The target was a DUF4440 domain-containing protein from Actinomycetes. Its binding site combined a helical face, a neighbouring loop and the start of a strand. The binder was a 68-residue miniprotein with two helices. All structures and changes in binding described here came from computation, and none was measured.

Target sequence: MTPTADRQCIQNRRIANTSRTLSSRRRRRTNRLEQDMTSHTTTTADAVAVVNAYGKALAAEDRAAIVALYAEDAEIIPENLPSLRSSAAIEAFYIATFNEINMQVTLQVKSAEVHDKFAVVRSEQPVMVTAKADGARIPSYFRELFVLRNTSAGWRICNYMFSQSPGQAETPA

Starting binder: MTERELELLADIIWLEYKINILEAKERRYLQYLEQGASEELVEAAKENFEAMRDRVEAQAERIIEKWG

A model of the two together, with the target as the first chain:
């Protein structure tokens, strides 16, 4: 089974349709109607919106908002921990995180692709990490990979992996 | 899961995180010794390892006191 062949077939069908509407006014109207009729053309923006919501909740230390963005069978793949899979483990991970640090962050999406009911979104950006124990501020650079699934309730994170930039000094706090 | 059970799980996760960092720092120190790194690098790696060991031990003691 080859997902690439399925994508090629869909694209060929769209190309054939476009060749029949050549005026700029007809093309504009046709493109709007195709976007209005197929949620596929807006699904990338919707997946990115979930990642942006995650970043806002992370900066606000809003555990409930973060947990709500995960699928029920989701996985976090943290740097320096085994993978965490249960909803309880995921919630506890954010309890632990927010007990120990604050992160000043705005996620910067670098790429986003949708493949059927899955999306892959990459972000990377500076993060100021503040240790709550002593207020130490550690400039950091984090890279994230999100795999999201489009469910009946909307896009949800099913796998989340992150790491710090290579060569960054480890934080003593 | 109850709030108290989540707090315990959170404390265990954080301790495991610190232990994994400690193991990485120890590995770095041992690697520098094996490779014959400069005395400056070896001493810095040793200090980093020992400081993290002390932090892990202190955190483990706090968890035992809190939950024991």

The target's helical face offered Ala88, Ala92, Phe93, Ile95 and Ala96, with the charged Arg63, Glu91 and Glu100 nearby, while the loop presented Asn80, Leu81 and Pro82. The binder laid its first helix across both. Each round made a few swaps in the template, meaning the best design so far, and was judged against it.

Round 1 combined Glu7Asn and Glu23Ala, and the variant was predicted to be about as good a binder as the template. Neither glutamate had a steady partner on the target. Asn7 only grazed the target's Ile95 and Ala23 made no lasting contact, so little was apparently gained or lost. The template stayed.

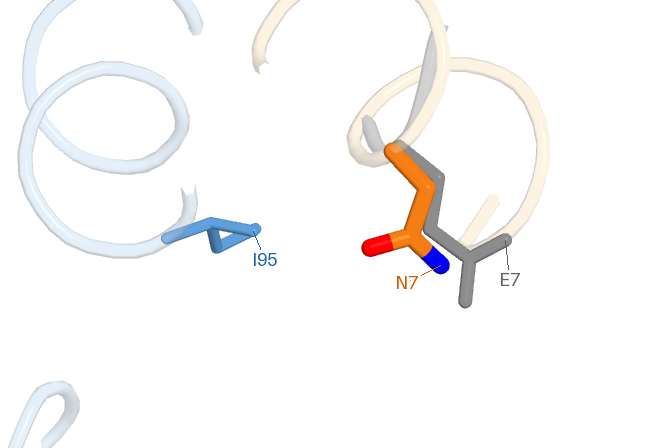
Glu7Asn beside the target's Ile95, with the old side chain in gray, the new one in orange and target residues in blue. Dashes in these pictures mark polar contacts in a single prediction; the text follows the consensus of the predictions, so the two can differ.

Round 2 tried Leu6Tyr and Glu16Gln, which in silico lowered affinity sharply. The binder's Leu6 had rested on the target's Ala88 and Ile95, and Glu16 on Leu81 and Pro82. The variant had no reliable bound structure, so new contacts could not be read. Tyrosine may have been too bulky, or the charge at 16 may have mattered. Both swaps were dropped.

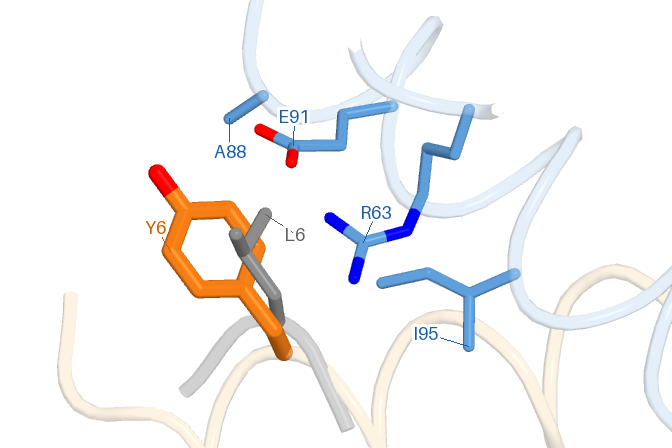
Leu6Tyr among the target's Arg63, Ala88, Glu91 and Ile95.

When round 3 introduced Leu9Glu, Met52Ala and Arg55Ala, predicted binding improved. Glu9 lay against the target's Ala92 as leucine had, a reminder that glutamate has a short nonpolar stem to pack with. The alanines, on the second helix, gave up faint contacts with the target's Pro172, and the binder's Trp14 lost its contact with Ala96. These changes did not explain the gain, but all three swaps entered the template.

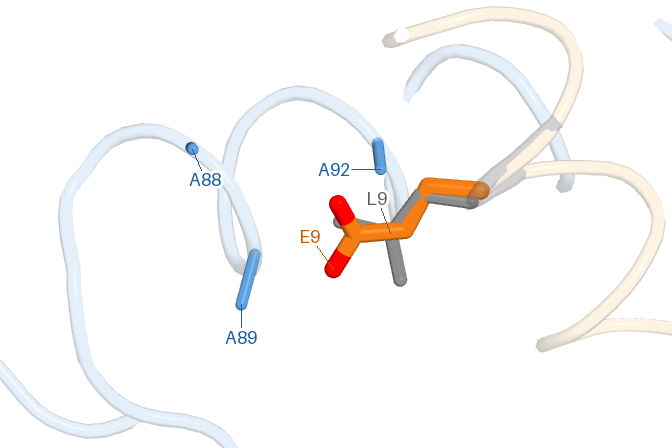
Leu9Glu next to the target's Ala88, Ala89 and Ala92.

With Ile13Leu and Glu16Ile in round 4, the modelled binder held the target less firmly. Ile13 had bridged loop and helix by touching the target's Leu81, Ala92 and Phe93. Leu13 kept the last two but traded Leu81 for Leu84, while Ile16 kept Leu81 and lost Pro82. A looser grip on the loop was the likely cost, and the pair was rejected.

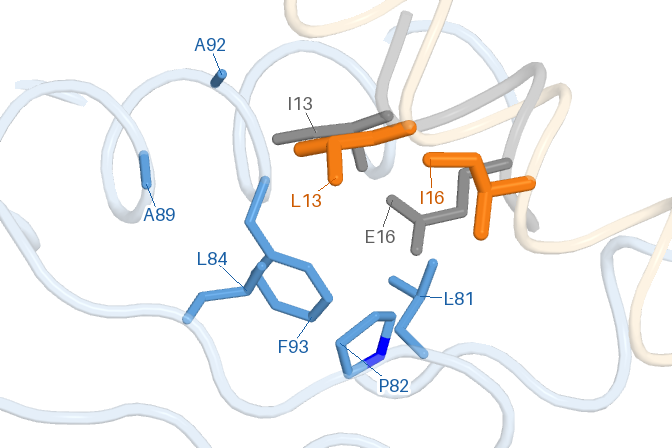
Ile13Leu and Glu16Ile with the target's Leu81, Pro82, Leu84, Ala92 and Phe93.

Round 5, Glu3Trp with Glu7Trp, was classed by the prediction as strongly affinity-reducing. In the template, Glu3 formed a salt bridge with the target's Arg63, despite lying near the like-charged Glu91, and Glu7 had no steady partner. The variant could not be placed with confidence. Losing the bridge or accommodating two large rings could have been responsible, and neither swap was kept.

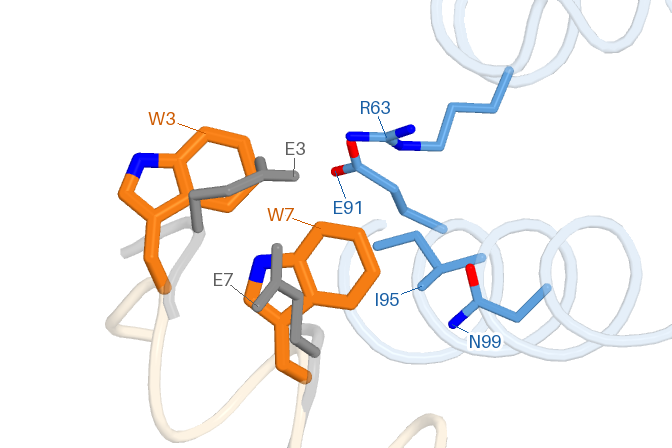
Glu3Trp and Glu7Trp near the target's Arg63, Glu91, Ile95 and Asn99.

The Asp11Lys and Glu16Leu variant of round 6 was computed to be a far worse binder than the template. Asp11 had only brushed the target's Asn99, whereas Glu16 packed on Leu81 and Pro82. Lysine near the target's Glu100 and leucine against a nonpolar loop might both sound sensible, yet no dependable complex emerged. The cause stayed unclear, and the template stood.

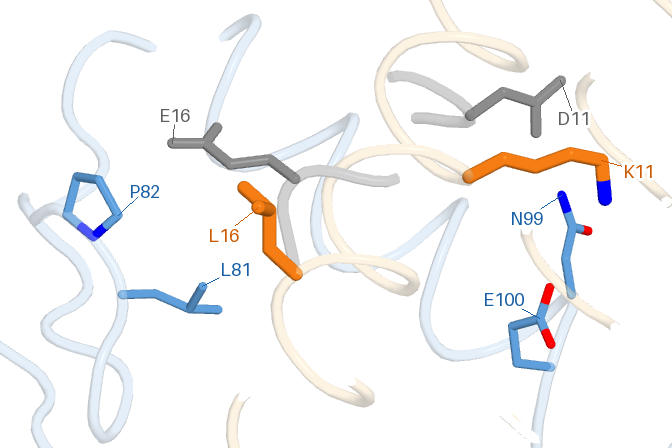
Asp11Lys and Glu16Leu with the target's Leu81, Pro82, Asn99 and Glu100.

Round 7 paired Glu3Ala with Asn20Gln, and in silico affinity fell steeply, leaving no trustworthy bound structure. Alanine could not replace the salt bridge from Glu3 to the target's Arg63. The binder's Asn20 had hydrogen-bonded to the backbone of the target's Asn80, and glutamine carries the same amide one carbon further out, perhaps too far for that bond. The pair was discarded.

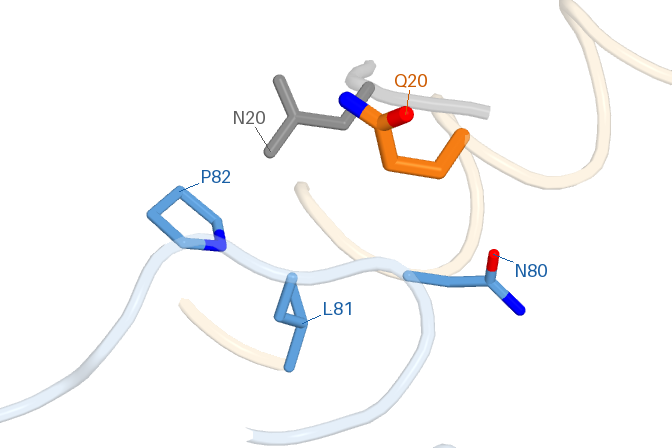
Asn20Gln beside the target's Asn80, Leu81 and Pro82.

Once round 8 introduced Leu6Lys, Asp11Asn and Asn20Ser, predicted binding weakened greatly. In this template Leu6 packed on the target's Ala88 and Glu91, Asp11 skimmed Asn99, and Asn20 bonded to the Asn80 backbone. The variant's placement was uncertain. Lysine may have suited the packing site poorly and serine may have been too short to reach the loop. None of the three was retained.

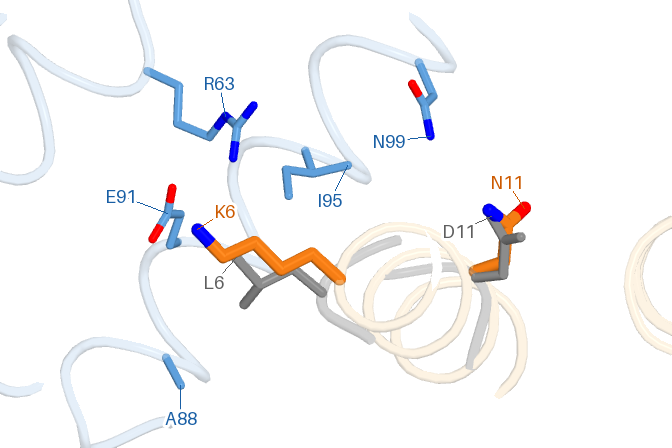
Leu6Lys and Asp11Asn, with the variant laid onto the earlier design's pose, near the target's Arg63, Ala88, Glu91, Ile95 and Asn99.

With Tyr17Leu and Asn20Phe in round 9, the binder was expected to hold the target far less firmly, and no convincing complex was found. Tyr17 had lain against the target's Asn80 and Leu81, one helical turn from Asn20. The swaps removed both that ring and the amide that bonded to the Asn80 backbone, probably undoing the fit to the loop. The template was unchanged.

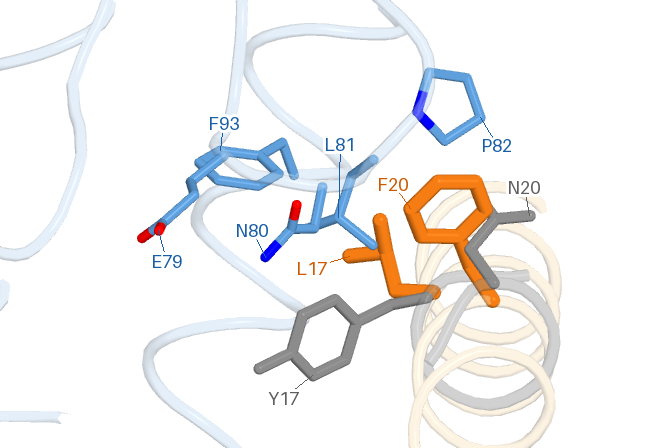
Tyr17Leu and Asn20Phe with the target's Glu79, Asn80, Leu81, Pro82 and Phe93.

Round 10, Ile21Val with Gln59Lys, came out as affinity-enhancing in the prediction. Val21 packed on the target's Asn80 as isoleucine had. Gln59 had made no steady contact, but Lys59 reached from the second helix to form a salt bridge with the target's Glu100. The binder's Trp14 lost its hydrogen bond to Glu100 and gained packing on Ala96 and Ile101, while Asp11 came close to Glu100. The new bridge and packing plausibly outweighed that like-charge approach, though neither swap was tested alone. Both joined the template.

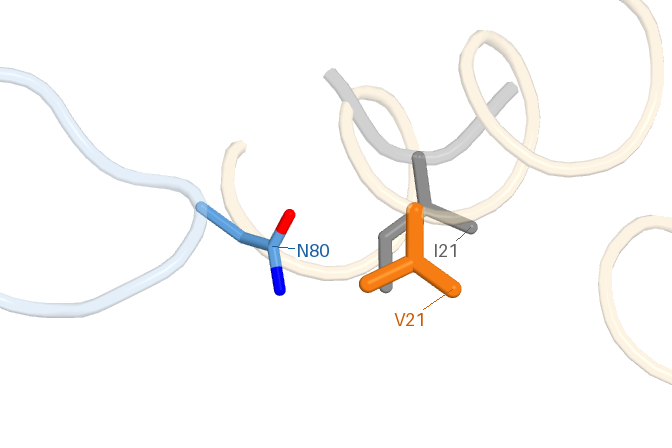
Ile21Val against the target's Asn80.

The Met1Pro and Ile64Glu variant of round 11 was predicted to bind about as well as the template. Met1 had packed on the target's Ala88, which Pro1 barely reached, and position 64 made no steady contact before or after. The contact at the binder's very tip therefore seemed to contribute little. The template was kept.

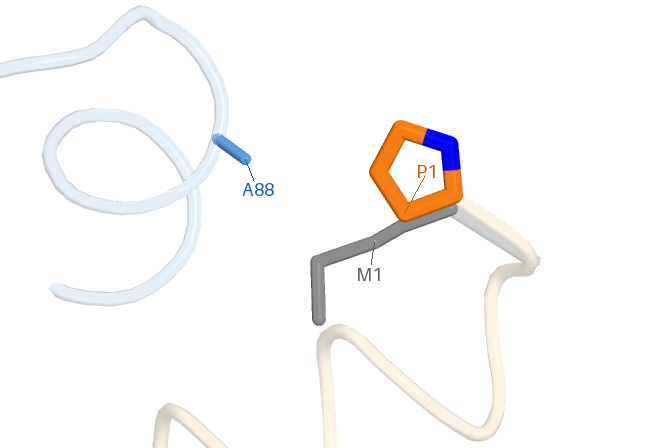
Met1Pro next to the target's Ala88.

Round 12 made Glu9Val and Glu16Tyr, which in silico reduced affinity. Val9 still packed on the target's Ala92, Tyr16 still covered Leu81 and Pro82, and the binder's Leu41 even gained a contact with Pro172. The contacts offered no explanation for the decline, and the swaps were left behind.

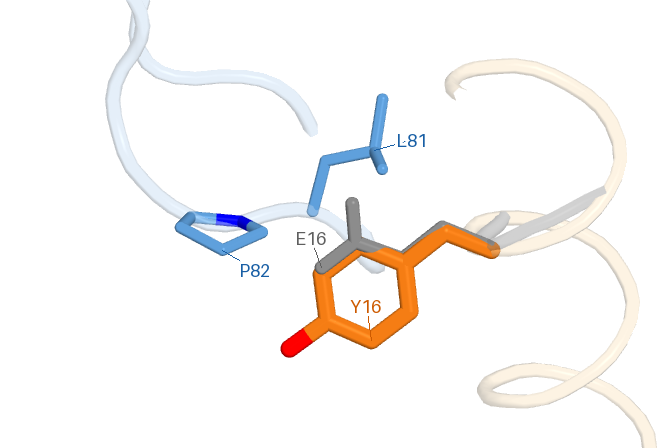
Glu16Tyr against the target's Leu81 and Pro82.

When Leu6Met and Glu16Thr were introduced in round 13, modelled binding weakened. Leu6 now sat on the target's Ala88 and Ile95, whereas Met6 shifted to Glu91 and Ile95. The shorter Thr16 kept Leu81 but lost Pro82, and the binder's Glu3 lost its salt bridge to Arg63. Small losses in separate parts of the site may have added up, and the pair was set aside.

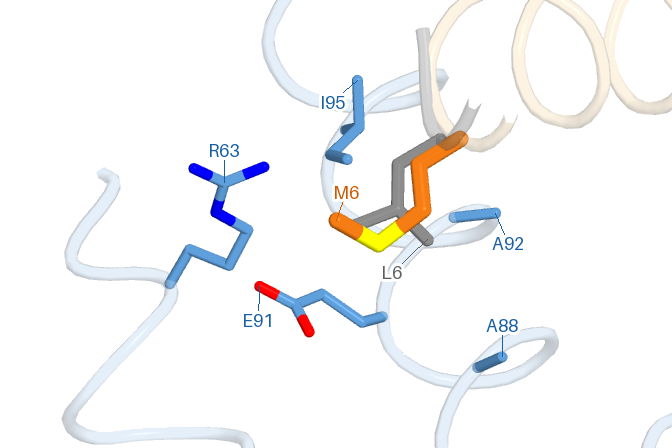
Leu6Met among the target's Arg63, Ala88, Glu91, Ala92 and Ile95.

With Ile13Val and Tyr17Phe in round 14, the binder's predicted hold was much weaker, and its position could not be established. Each swap removed very little: a methyl group from the residue touching the target's Leu81, Ala92 and Phe93, and a hydroxyl from the one touching Asn80 and Leu81. The fit around Leu81 may have been exacting, although the blame could not be divided. Neither swap was adopted.

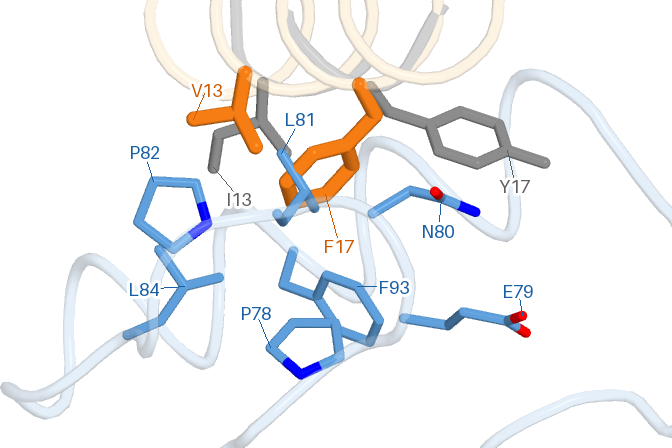
Ile13Val and Tyr17Phe, with the variant laid onto the earlier design's pose, near the target's Asn80, Leu81, Pro82, Leu84 and Phe93.

Round 15, Trp14Glu with Tyr17Leu, was computed to be severely affinity-reducing and gave no credible complex. Trp14 had spread over the target's Ala96, Glu100 and Ile101, and Tyr17 over Asn80 and Leu81. Two broad aromatic surfaces disappeared together, and a glutamate at 14 would presumably have been repelled by Glu100. The template remained.

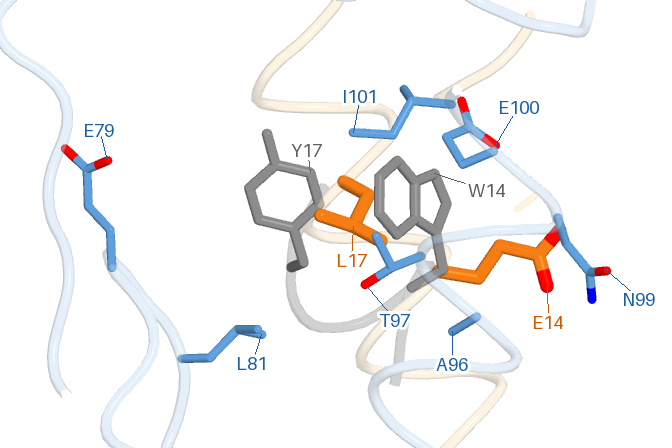
Trp14Glu and Tyr17Leu with the target's Glu79, Leu81, Ala96, Glu100 and Ile101.

The Glu9Phe and Glu16Gly variant of round 16 was predicted to be a much poorer binder than the template, with no reliable placement. Glu9 had packed on the target's Ala92, where a phenyl ring may have been crowded. Glycine left no side chain to meet Leu81 and Pro82, and it also tends to destabilize helices. Both swaps were abandoned.

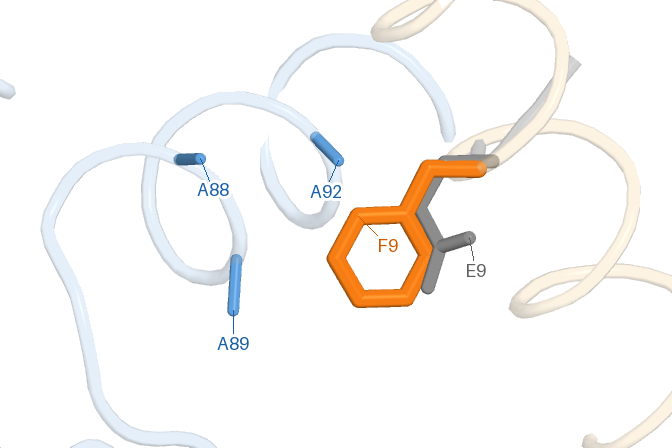
Glu9Phe beside the target's Ala88, Ala89 and Ala92.

Round 17 brought Lys18Leu and Ala24Val, which in silico raised affinity. Lys18 had bonded to the backbone of the target's Ala173 in the starting design, but had no steady partner in this template, and neither did Leu18. Val24 just reached the target's Asn80, where alanine had made no lasting contact. So faint a touch hardly accounted for the gain, but both swaps were carried into the template.

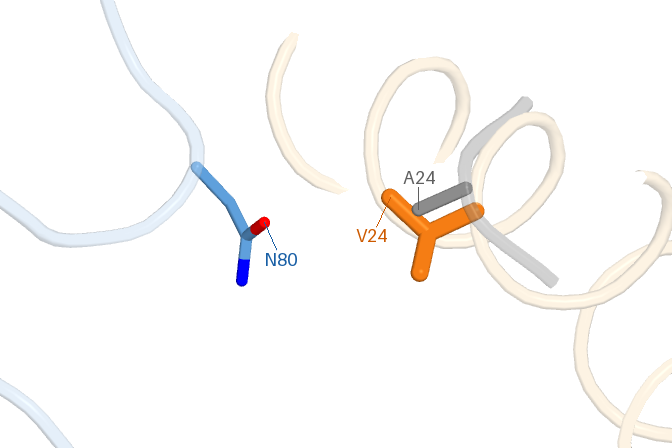
Ala24Val near the target's Asn80.

When round 18 introduced Glu9Asp and Arg62Leu, predicted binding stayed about the same. The shorter Asp9 only skimmed the target's Ala92, and Leu62 gave up the salt bridge that Arg62 had made with Glu100. That bridge may have been dispensable because the binder's Lys59 was available to pair with the same glutamate. The template was retained.

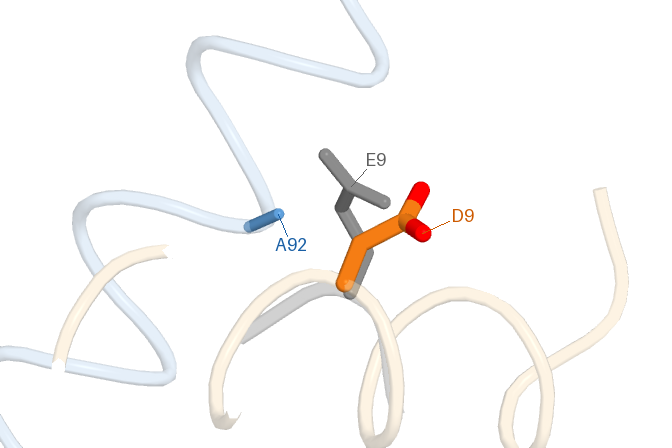
Glu9Asp next to the target's Ala92.

The best design was thus the template from round 17, carrying Leu9Glu, Lys18Leu, Ile21Val, Ala24Val, Met52Ala, Arg55Ala and Gln59Lys. It was predicted to bind far better than the starting design, and its interface was modelled with confidence.

Final binder: MTERELELEADIIWLEYLINVLEVKERRYLQYLEQGASEELVEAAKENFEAARDAVEAKAERIIEKWG

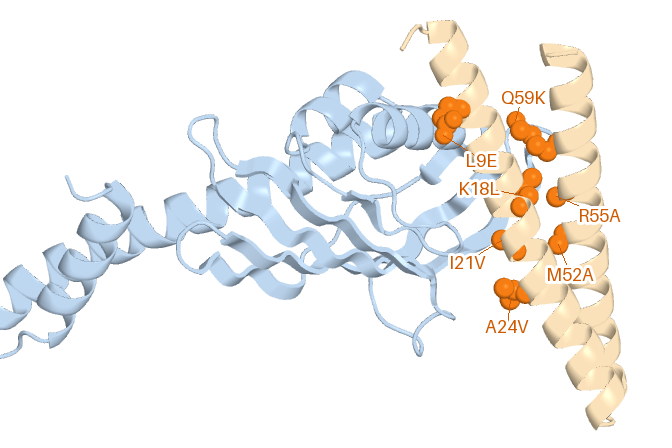
The whole final complex, with the target in pale blue, the binder in pale orange and the side chains that differ from the start as orange spheres.

Because swaps always came in groups, the lessons for single positions remained inferences. Against the target's helical face, the predictions favored a closely fitted nonpolar stripe on the binder: Leu6 on Ala88, Glu91 and Ile95, a small Ala10 against Ala92, Ile95 and Ala96, Ile13 spanning Leu81, Ala92 and Phe93, and the broad ring of Trp14 over Ala96, Glu100 and Ile101. Along the target's loop they favored the binder's Glu16 on Leu81 and Pro82, Tyr17 on Asn80 and Leu81, and Asn20 with an amide of the right reach for the Asn80 backbone. Around the edges they favored complementary charges, with the binder's Glu3 facing Arg63 and Lys59 facing Glu100.

The predictions left more freedom at binder positions 1, 7, 23, 62 and 64 for the swaps that proved neutral there, and position 9 accepted either acidic residue. They argued against changing binder positions 3, 6, 11, 13, 14, 16, 17 or 20, since every variant that did so was expected to bind less well, even when the swaps looked conservative. They also gave no support to adding large aromatic rings along the first helix or to replacing its loop-facing polar residues with greasier ones.